# Reading an Antibody Interface on an Acyl-CoA Dehydrogenase

The target is an acyl-CoA dehydrogenase from Nocardioides, possibly one domain of it. Enzymes of this family introduce a double bond into acyl-CoA thioesters. Every structure and every ranking here is the output of a model, not a laboratory measurement.

Target sequence: MTALPSPHLLDTLGTAVDARLGADHPDRAFTIKLCAEAIGFSWILSRRMPDGHVGRRARTSAALLLELAFPEMRAGVRHQLSVACEIIATGAHVPLTD

The binder is an antibody Fv. Prefixes H: and L: mark its heavy and light chains, and residues without a prefix belong to the target. Numbering is sequential along each chain.

Starting design: VH: EVKLVESGGGLVAPGGSLKLSCAASGFTLKDYSMSWVRQTPEKRLEWVAYISNKGDETYYPDTVKGRFTISRDNAKNTLYLQMSSLKSEDTAIYYCIRRQNNDRYWGQGTTLTVSS VL: DVLMTQTPLSLPVSLGDQASISCRSSQTLDFSFGLTFLEWYLQKPGQSPKLLIYRASNRFSGVPDRFSGSGSGTDFTLKISRVEAEDLGVYYCFQSDKSPYTFGGGTKLEIK

A model of the two together, with the target as the first chain:
Amino acid sequence: MTALPSPHLLDTLGTAVDARLGADHPDRAFTIKLCAEAIGFSWILSRRMPDGHVGRRARTSAALLLELAFPEMRAGVRHQLSVACEIIATGAHVPLTD
Amino acid sequence: EVKLVESGGGLVAPGGSLKLSCAASGFTLKDYSMSWVRQTPEKRLEWVAYISNKGDETYYPDTVKGRFTISRDNAKNTLYLQMSSLKSEDTAIYYCIRRQNNDRYWGQGTTLTVSS
Amino acid sequence: DVLMTQTPLSLPVSLGDQASISCRSSQTLDFSFGLTFLEWYLQKPGQSPKLLIYRASNRFSGVPDRFSGSGSGTDFTLKISRVEAEDLGVYYCFQSDKSPYTFGGGTKLEIK
Repeated sequence: MTALPSPHLLDTLGTAVDARLGADHPDRAFTIKLCAEAIGFSWILSRRMPDGHVGRRARTSAALLLELAFPEMRAGVRHQLSVACEIIATGAHVPLTD
Repeated sequence: EVKLVESGGGLVAPGGSLKLSCAASGFTLKDYSMSWVRQTPEKRLEWVAYISNKGDETYYPDTVKGRFTISRDNAKNTLYLQMSSLKSEDTAIYYCIRRQNNDRYWGQGTTLTVSS
Repeated sequence: DVLMTQTPLSLPVSLGDQASISCRSSQTLDFSFGLTFLEWYLQKPGQSPKLLIYRASNRFSGVPDRFSGSGSGTDFTLKISRVEAEDLGVYYCFQSDKSPYTFGGGTKLEIK
């Protein structure tokens, strides 16, 4: 996988997931993996489509993957995680809020 | 500074019950999920309970499921572990833990001994 | 459940030696998406465990660079390049990839 997230990105993503789920949540690891996949997919597509939509693609991909994998997760939590993926994919700071 | 202080441990007969407390200071408990981990006399570590920041999700391994209940009082900044139907294998030091990505804060522990 | 097996159980060393501790998981820790949720802790006498390494190879803040973690799949290693007195205690590996999360049995690092 040529677009593996950097250690800094993985730390940022882990912090965002932990703020919404907690580090010992049973779904923590798989949630981080799905979100990392969404970000990586958006980066791959952006090499083909340099249209400035990398953030929106990451959010859309994350929202789809989270809905499919975690339909029981609260919709607000899935949304917050998908927004975090958008911010991370664009290189912006992710706020640590509830 | 972040501090976690466990209390309520003691000696209990098999089949008995006990409630542990974990007082948090230096941070607002409501912003964090929390866990309990225990350490047996043989020095083995075992994760035994998780609770979400709002308290609406909890998880337990099968070894304690149905016997242990984790809860929180965010107004008192305090985490609890209610233990019932205690067995000798529940003898351990019990730690409350705040884990978040790269942060790990453990209390000092409180000791439960289950003995006849 | 994922069984975490540490070797050796006891590791006597002289100060300044290199030390190597092994942790083996009964199931592969998932590497999809390039992530391994494997941690190392040190518990010094009379203290609670402290995080050293997260995601198999990343040093926690303030951990000296003489500590390094490596490994993949089912085999993981913690190395200490030059053991110091403050490094003595019990080392645990911990997986947070598959619930229930599980610890290794511990490796006691002690003076010869």

In the starting model, the heavy chain gathers around the loop G22 to P26. H:R99 forms a salt bridge with D24, H:Y50 lies against D24 and H25, H:E57 hydrogen-bonds to H25, and H:Y59 rests on P26. The light chain covers the helices: L:L35 and L:F37 sit over I32 and K33, L:F33 meets A36 and E37, L:D97 pairs with K33, and L:Y54 and L:R55 reach D11.

Each candidate below is compared with the template, meaning the best-ranked design so far.

## 1. H:E57->T, H:N102->Y and L:S32->G

H:E57 hydrogen-bonds to H25, H:N102 only grazes D11, and L:S32 has no lasting target contact. What happens when all three change together?

The combination is predicted to be severely damaging, and the template stays. The new side chains have no trustworthy placement, so contacts cannot explain the drop. Losing the acid beside H25 may contribute, but the substitutions are not separated.

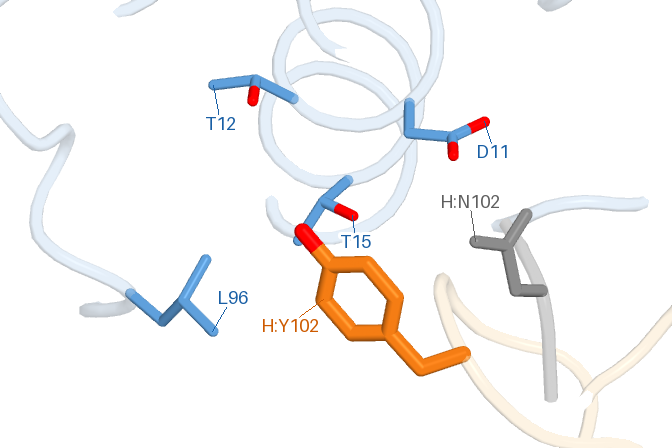
Close-up of H:N102->Y laid onto the earlier design's pose, with the old side chain gray, the new one orange, and target residues D11, T12, T15 and L96 blue. Throughout, dashed lines are the polar contacts of just the one model drawn; the text follows the consensus of the predictions, so the two can differ.

## 2. H:Y50->F and H:R99->E

H:Y50 hydrogen-bonds to the backbone of L21 and lies against D24 and H25. H:R99 forms a salt bridge with D24 and hydrogen-bonds to the backbone of A23. Does the interface accept a missing hydroxyl and a reversed charge?

The candidate ranks far lower, so the template is unchanged. The modelled pose is too uncertain to read new contacts. A likely reason is charge: glutamate would put a negative group where arginine had paired with acidic D24.

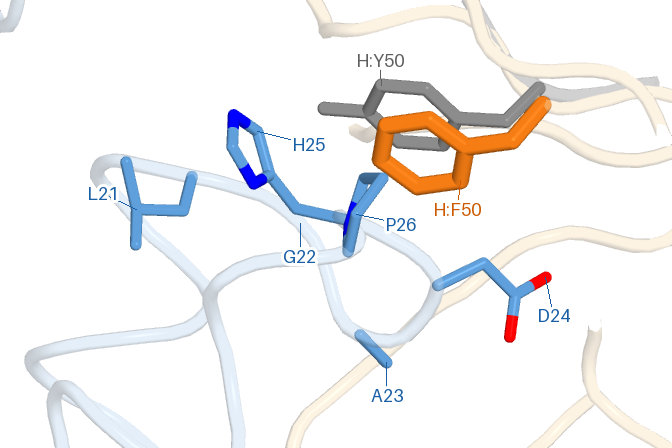
Close-up of H:Y50->F laid onto the earlier design's pose, with target residues L21, G22, A23, D24, H25 and P26.

## 3. L:S32->F and L:F60->L

Neither L:S32 nor L:F60 has a steady target contact in the template. What does a new aromatic ring at position 32 do, alongside a smaller side chain at 60?

The pair is predicted to be tolerated, ranking about level with the template, which is kept. L:F32 now lies against E37, while L:L60 still touches nothing consistently. Elsewhere, H:D56 gains a salt bridge with R74. These additions bring no clear predicted benefit, and the contacts do not say why.

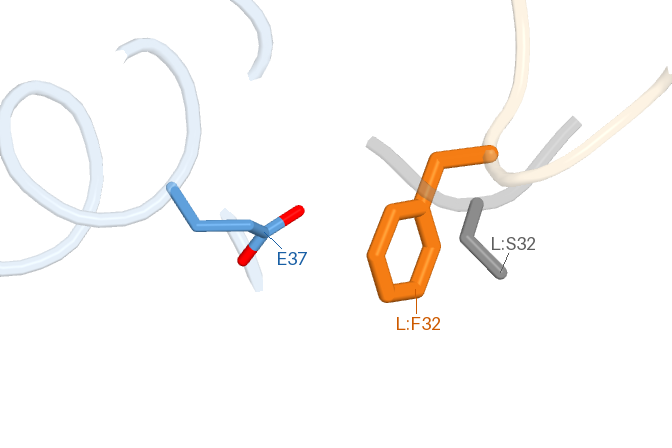
Close-up of L:S32->F, with target residue E37.

## 4. H:Y59->D, H:N102->Q and L:D30->G

H:Y59 rests on P26, H:N102 lightly meets D11, and L:D30 comes near K33. Can the interface do without the ring and the light-chain acid?

Predicted binding weakens greatly, and the template remains. No new contact can be read with confidence. One plausible cause is the exchange of an aromatic ring for a small charged group beside the nonpolar P26, though the other two substitutions may share the blame.

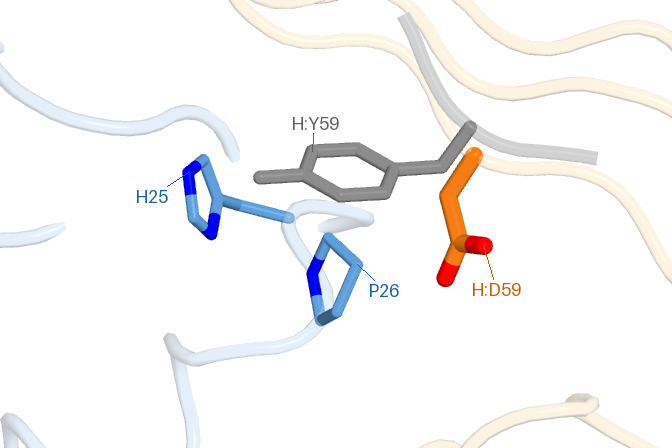
Close-up of H:Y59->D laid onto the earlier design's pose, with target residues H25 and P26.

## 5. L:Y54->W and L:Y101->F

L:Y54 hydrogen-bonds to D11 and lies against it. L:Y101 contacts D24 and hydrogen-bonds to the backbone of H25. Will other aromatic side chains serve as well?

This candidate is computed to be strongly unfavorable, so the template carries on. Its interface is not placed reliably. Tryptophan's greater bulk may not suit the spot beside D11, and phenylalanine lacks tyrosine's hydroxyl, but the result does not divide the cost between them.

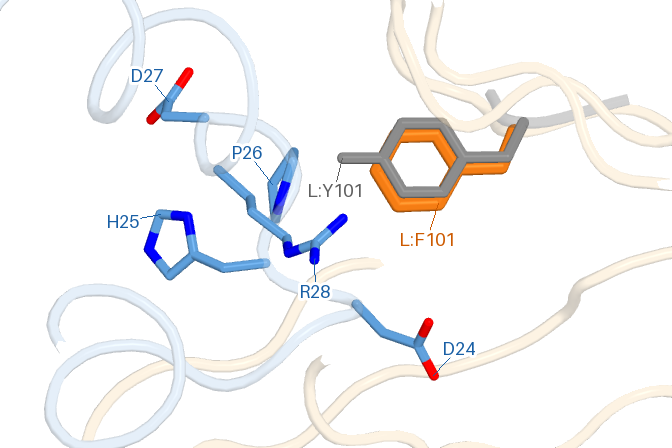
Close-up of L:Y101->F, with target residues D24, H25, P26, D27 and R28.

## 6. H:S52->N and L:S99->A

H:S52 makes no steady contact, whereas L:S99 lies against P26. How does a design with asparagine and alanine at these places compare?

It ranks higher and becomes the new template. L:A99 still rests on P26, and H:N52 still has no steady contact. H:N101 even loses its hydrogen bond to the backbone of D11 and its contact with G14. The contacts therefore do not account for the gain; alanine's lower polarity beside P26 is one possible factor.

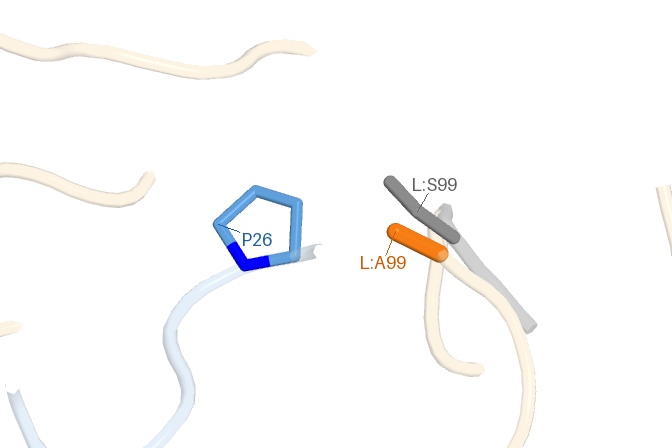
Close-up of L:S99->A, with target residue P26.

## 7. L:G34->N and L:Y54->S

In the new template, L:G34 skims L4, and L:Y54 hydrogen-bonds to D11 while lying against it. What follows if glycine gains a side chain and tyrosine shrinks to serine?

The modelled interface deteriorates sharply, and the template is retained. Neither new residue keeps a steady contact. H:N101 gains hydrogen bonds to R28 and the backbone of D11, plus contact with G14, yet these do not rescue the ranking. Serine is probably too small to replace tyrosine's contact with D11, although L:G34->N may also contribute.

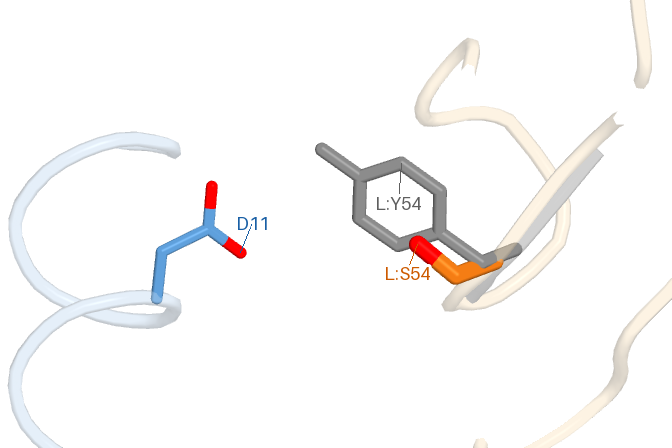
Close-up of L:Y54->S, with target residue D11.

## 8. L:F33->W, L:N58->D and L:D97->G

L:F33 touches A3, L4, P5, A36, E37 and G40. L:N58 is marginal to P7, and L:D97 forms a salt bridge with K33. Which matters more, the added aromatic bulk or the lost acid?

The candidate is predicted to be highly damaging, but the question stays open because the changes come together. The template does not move. No dependable new contacts emerge. Glycine cannot form the salt bridge with K33, which is a likely part of the penalty.

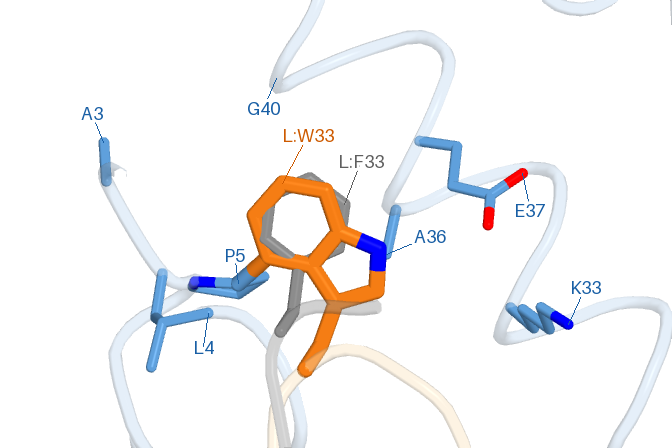
Close-up of L:F33->W, with target residues A3, L4, P5, K33, A36, E37 and G40.

## 9. L:S32->F and L:F33->I

L:S32 now hydrogen-bonds to E37, and L:F33 has the broad contacts just described. What if the aromatic ring appears at 32 while 33 becomes aliphatic?

The pair is predicted to be highly advantageous and becomes the template. L:F32 lies against F30, K33, L34 and E37, and L:I33 against K33. L:L29 gains a backbone hydrogen bond to K33, L:F31 meets F30, and H:W47 meets D24. Contacts from H:S33 to G22 and from L:L35 to I32 disappear. The larger nonpolar surface at 32 probably helps, but the gain belongs to the pair: L:S32->F beside L:F60->L was roughly neutral in an earlier template.

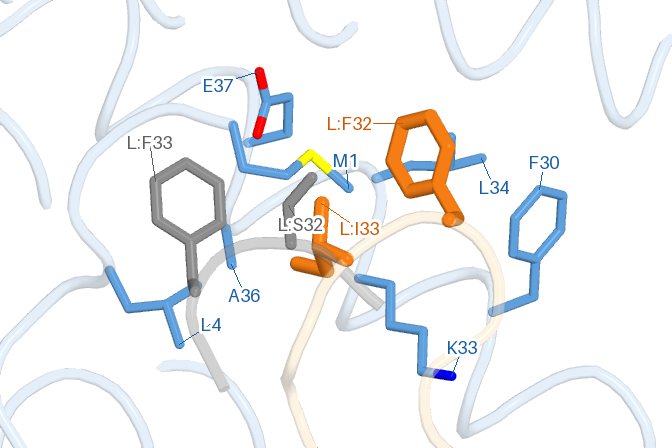
Close-up of L:F33->I and L:S32->F, the old binder laid onto the new pose, with target residues M1, L4, F30, K33, L34, A36 and E37.

## 10. L:S96->D and L:Y101->F

L:S96 only brushes A29. L:Y101 lies against D24 and hydrogen-bonds to the backbones of D24 and H25. Is a new acid near R28 worth the loss of a hydroxyl?

The candidate ranks lower, and the template holds its place. L:D96 does form a salt bridge with R28, and H:S35 gains a hydrogen bond to D24. L:F101 still touches D24 but loses tyrosine's hydrogen bonds, while H:W47 leaves D24 and H:S33 and H:R99 leave A23. The new charge pair evidently does not offset the candidate's overall cost, whose source is not isolated.

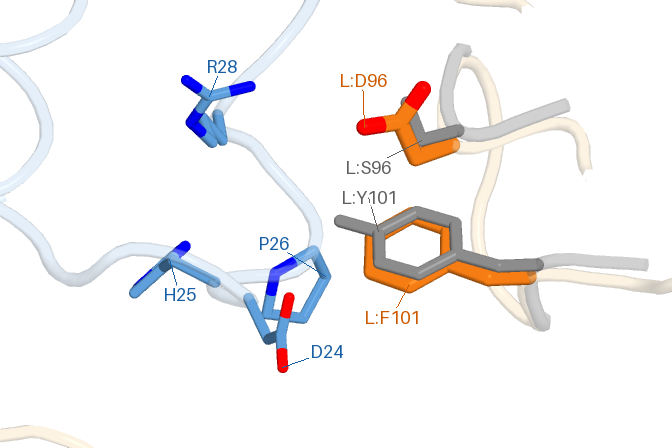
Close-up of L:Y101->F and L:S96->D, with target residues D24, H25, P26 and R28.

## 11. L:D30->V and L:L35->G

L:D30 is at the edge of contact with K33, and L:L35 lies against L10 and K33. How much depends on these side chains?

Predicted binding falls steeply, leaving the template as it was. The new arrangement cannot be read reliably. Glycine has no side chain with which to cover L10, a likely reason for at least part of the loss; the role of L:D30->V remains unresolved.

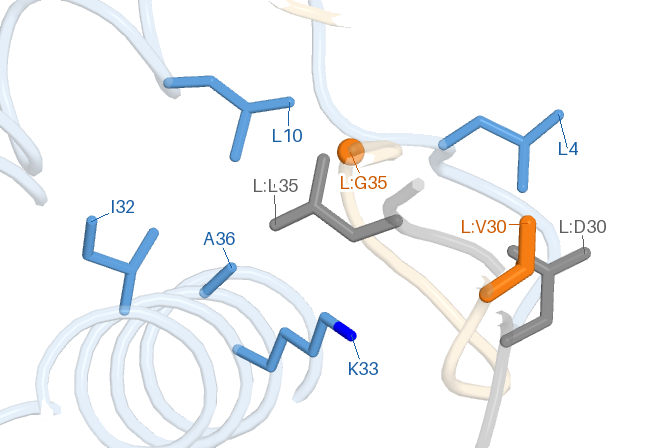
Close-up of L:L35->G and L:D30->V, with target residues L4, L10, I32, K33 and A36.

## 12. H:N101->K, L:L35->V and L:Y101->F

H:N101 hydrogen-bonds to T15, L:L35 meets L10 and K33, and L:Y101 combines contact with D24 and hydrogen bonds to the backbones of D24 and H25. Can all three be replaced at once?

The combination is computed to be favorable and becomes the template. L:V35 touches P5, L10 and K33 and adds a backbone hydrogen bond to K33. L:F101 rests on D24 and P26, L:I33 gains P5, and H:K101 is only marginal to D18 and R28. H:S33 loses A23, and L:Y54 loses its hydrogen bond to D11. Extra nonpolar contact with P5 and P26 may outweigh the lost polar ones, but no single substitution earns the credit.

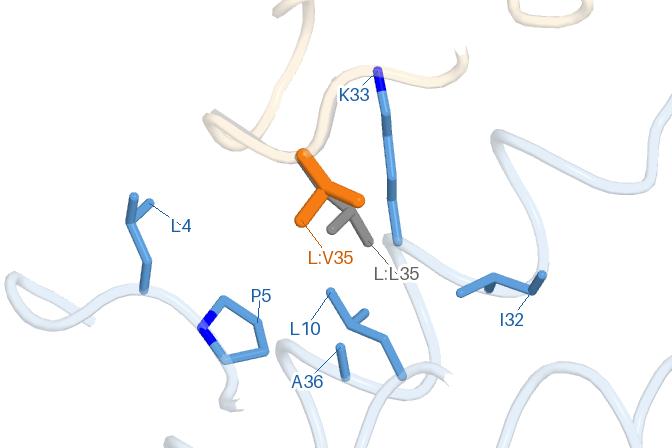
Close-up of L:L35->V, with target residues L4, P5, L10, I32, K33 and A36.

## 13. L:F32->G and L:V35->L

L:F32 covers F30, K33, L34 and E37. L:V35 touches P5, L10 and K33, with its backbone hydrogen-bonded to K33. What is the effect of removing the ring while leucine returns at 35?

The candidate ranks far lower, so the template persists. L:G32 merely approaches E37. L:L35 meets L10, I32 and K33 but loses P5 and the backbone hydrogen bond. L:F31 also trades its backbone hydrogen bond to K33 for side-chain contact, and L:I33 exchanges P5 for E37. Loss of the aromatic surface at 32 is a likely contributor.

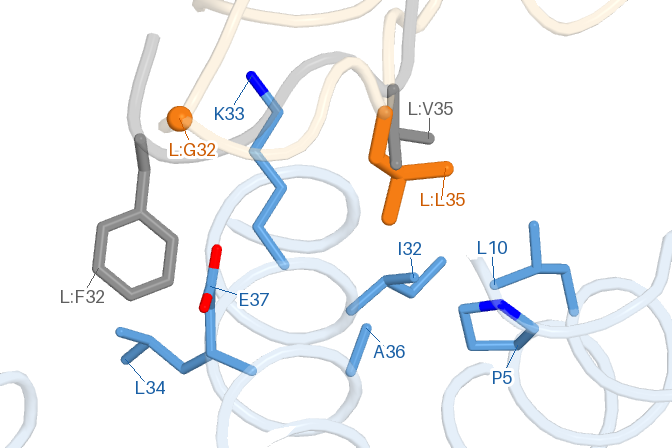
Close-up of L:V35->L and L:F32->G, with target residues P5, L10, I32, K33, L34, A36 and E37.

## 14. H:Y59->W and H:R104->A

H:Y59 lies against P26, and H:R104 forms a salt bridge with D24. Does a larger ring at 59 compensate for a missing charge at 104?

It does not: the pair is predicted to weaken binding greatly, and the template stands. H:W59 still covers P26, but H:A104 has no steady contact. New hydrogen bonds link H:S33 to the backbone of A23 and H:S35 to D24, and H:K101 meets T15. Meanwhile H:Y50 leaves P26, and H:R99 leaves A23 and R28. The lost salt bridge with D24 is the plainest likely reason.

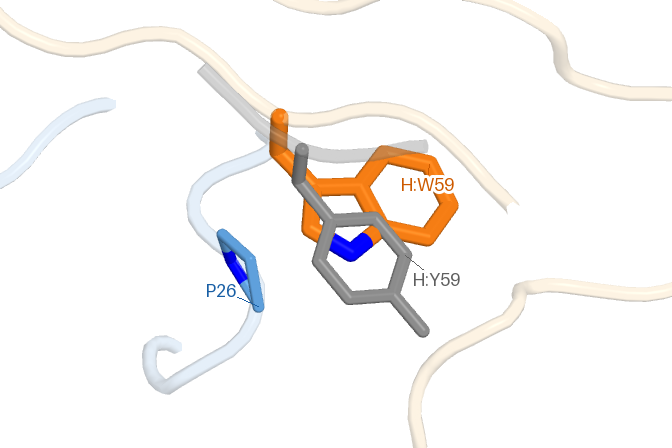
Close-up of H:Y59->W, with target residue P26.

## 15. H:S33->L and L:G34->D

H:S33 lightly meets G22 and A23, and L:G34 sits at the fringe of L4. Is there room for larger side chains at these two places?

The prediction is strongly unfavorable, and the template is kept. No reliable pose shows where the new side chains go. Added size may be poorly accommodated, and aspartate also brings charge near nonpolar L4, but the two effects cannot be separated.

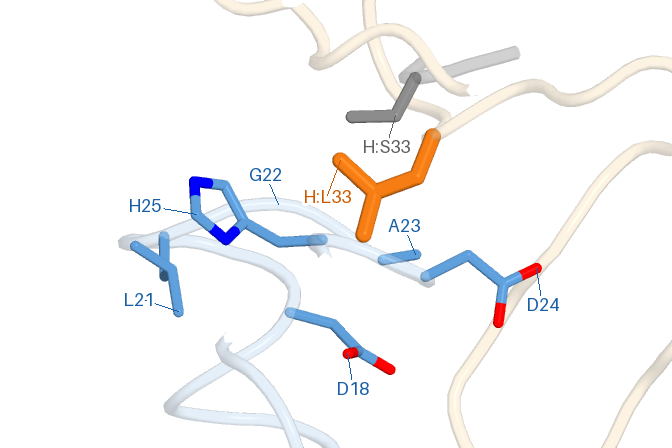
Close-up of H:S33->L laid onto the earlier design's pose, with target residues D18, L21, G22, A23, D24 and H25.

## 16. H:R99->S and L:V35->W

H:R99 touches A23, D24 and R28 and forms a salt bridge with D24. L:V35 contacts P5, L10 and K33 and makes a backbone hydrogen bond to K33. Can a small polar residue and a large aromatic one take over?

The modelled interface deteriorates badly, and the template is not replaced. H:S99 still meets A23 and D24 and hydrogen-bonds to D24, but the salt bridge is gone. L:W35 touches L10 and I32, not P5 or K33. H:N102 loses its hydrogen bond to D11, and L:L29 and L:F31 lose their backbone hydrogen bonds to K33. Serine's lack of positive charge probably matters, alongside any cost of the tryptophan.

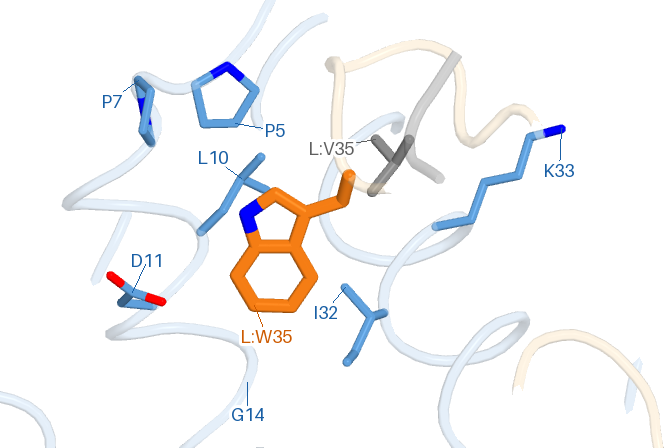
Close-up of L:V35->W, with target residues P5, P7, L10, D11, G14, I32 and K33.

## What this target wants from a binder

The overall best is the template set by the candidate with H:N101->K, L:L35->V and L:Y101->F. It also carries H:S52->N, L:S99->A, L:S32->F and L:F33->I, and it ranks far higher than the starting design.

Final design: VH: EVKLVESGGGLVAPGGSLKLSCAASGFTLKDYSMSWVRQTPEKRLEWVAYINNKGDETYYPDTVKGRFTISRDNAKNTLYLQMSSLKSEDTAIYYCIRRQKNDRYWGQGTTLTVSS VL: DVLMTQTPLSLPVSLGDQASISCRSSQTLDFFIGVTFLEWYLQKPGQSPKLLIYRASNRFSGVPDRFSGSGSGTDFTLKISRVEAEDLGVYYCFQSDKAPFTFGGGTKLEIK

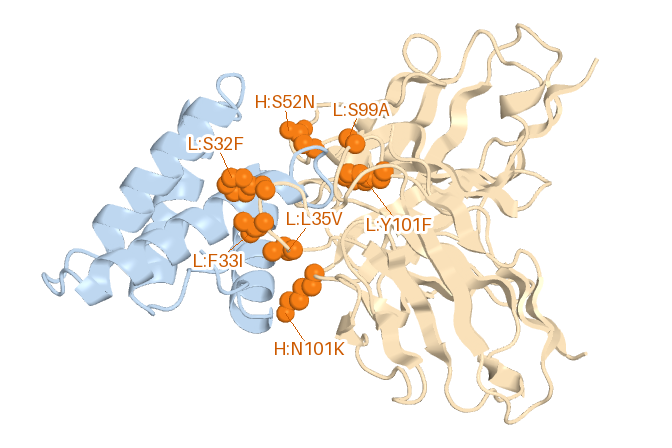
The whole final complex, with the target pale blue, the binder pale orange, and side chains that differ from the start shown as orange spheres.

Around D24, the predictions favor positive charge: H:R99 and H:R104 both form salt bridges there, and every candidate that removes either one ranks far lower. Nearby, H:Y50 and H:Y59 supply aromatic surface to the loop through P26, and H:E57 offers an acid to H25. Small L:A99 and aromatic L:F101 also suit P26 in the final model. The hydroxyl of L:Y101 seems dispensable in that setting, though phenylalanine also appears in two lower-ranked candidates.

On the helical side, the predictions favor an aromatic residue at L:32 combined with isoleucine at L:33, and a modest aliphatic residue at L:35 over L10 and K33. L:F37 adds aromatic contact with A29, I32 and K33. L:D97 supplies a negative partner for K33, while L:R55 supplies a positive one for D11. Keeping tyrosine at L:54 is also favored, even though its hydrogen bond to D11 is absent from the final model.

The patterns to avoid are lost or reversed charge facing D24, loss of the acid facing K33, glycine at L:32 or L:35, tryptophan at L:35, and larger polar side chains at L:G34. Most of these warnings come from combined substitutions, so they are cautions about positions, not measured costs of single changes.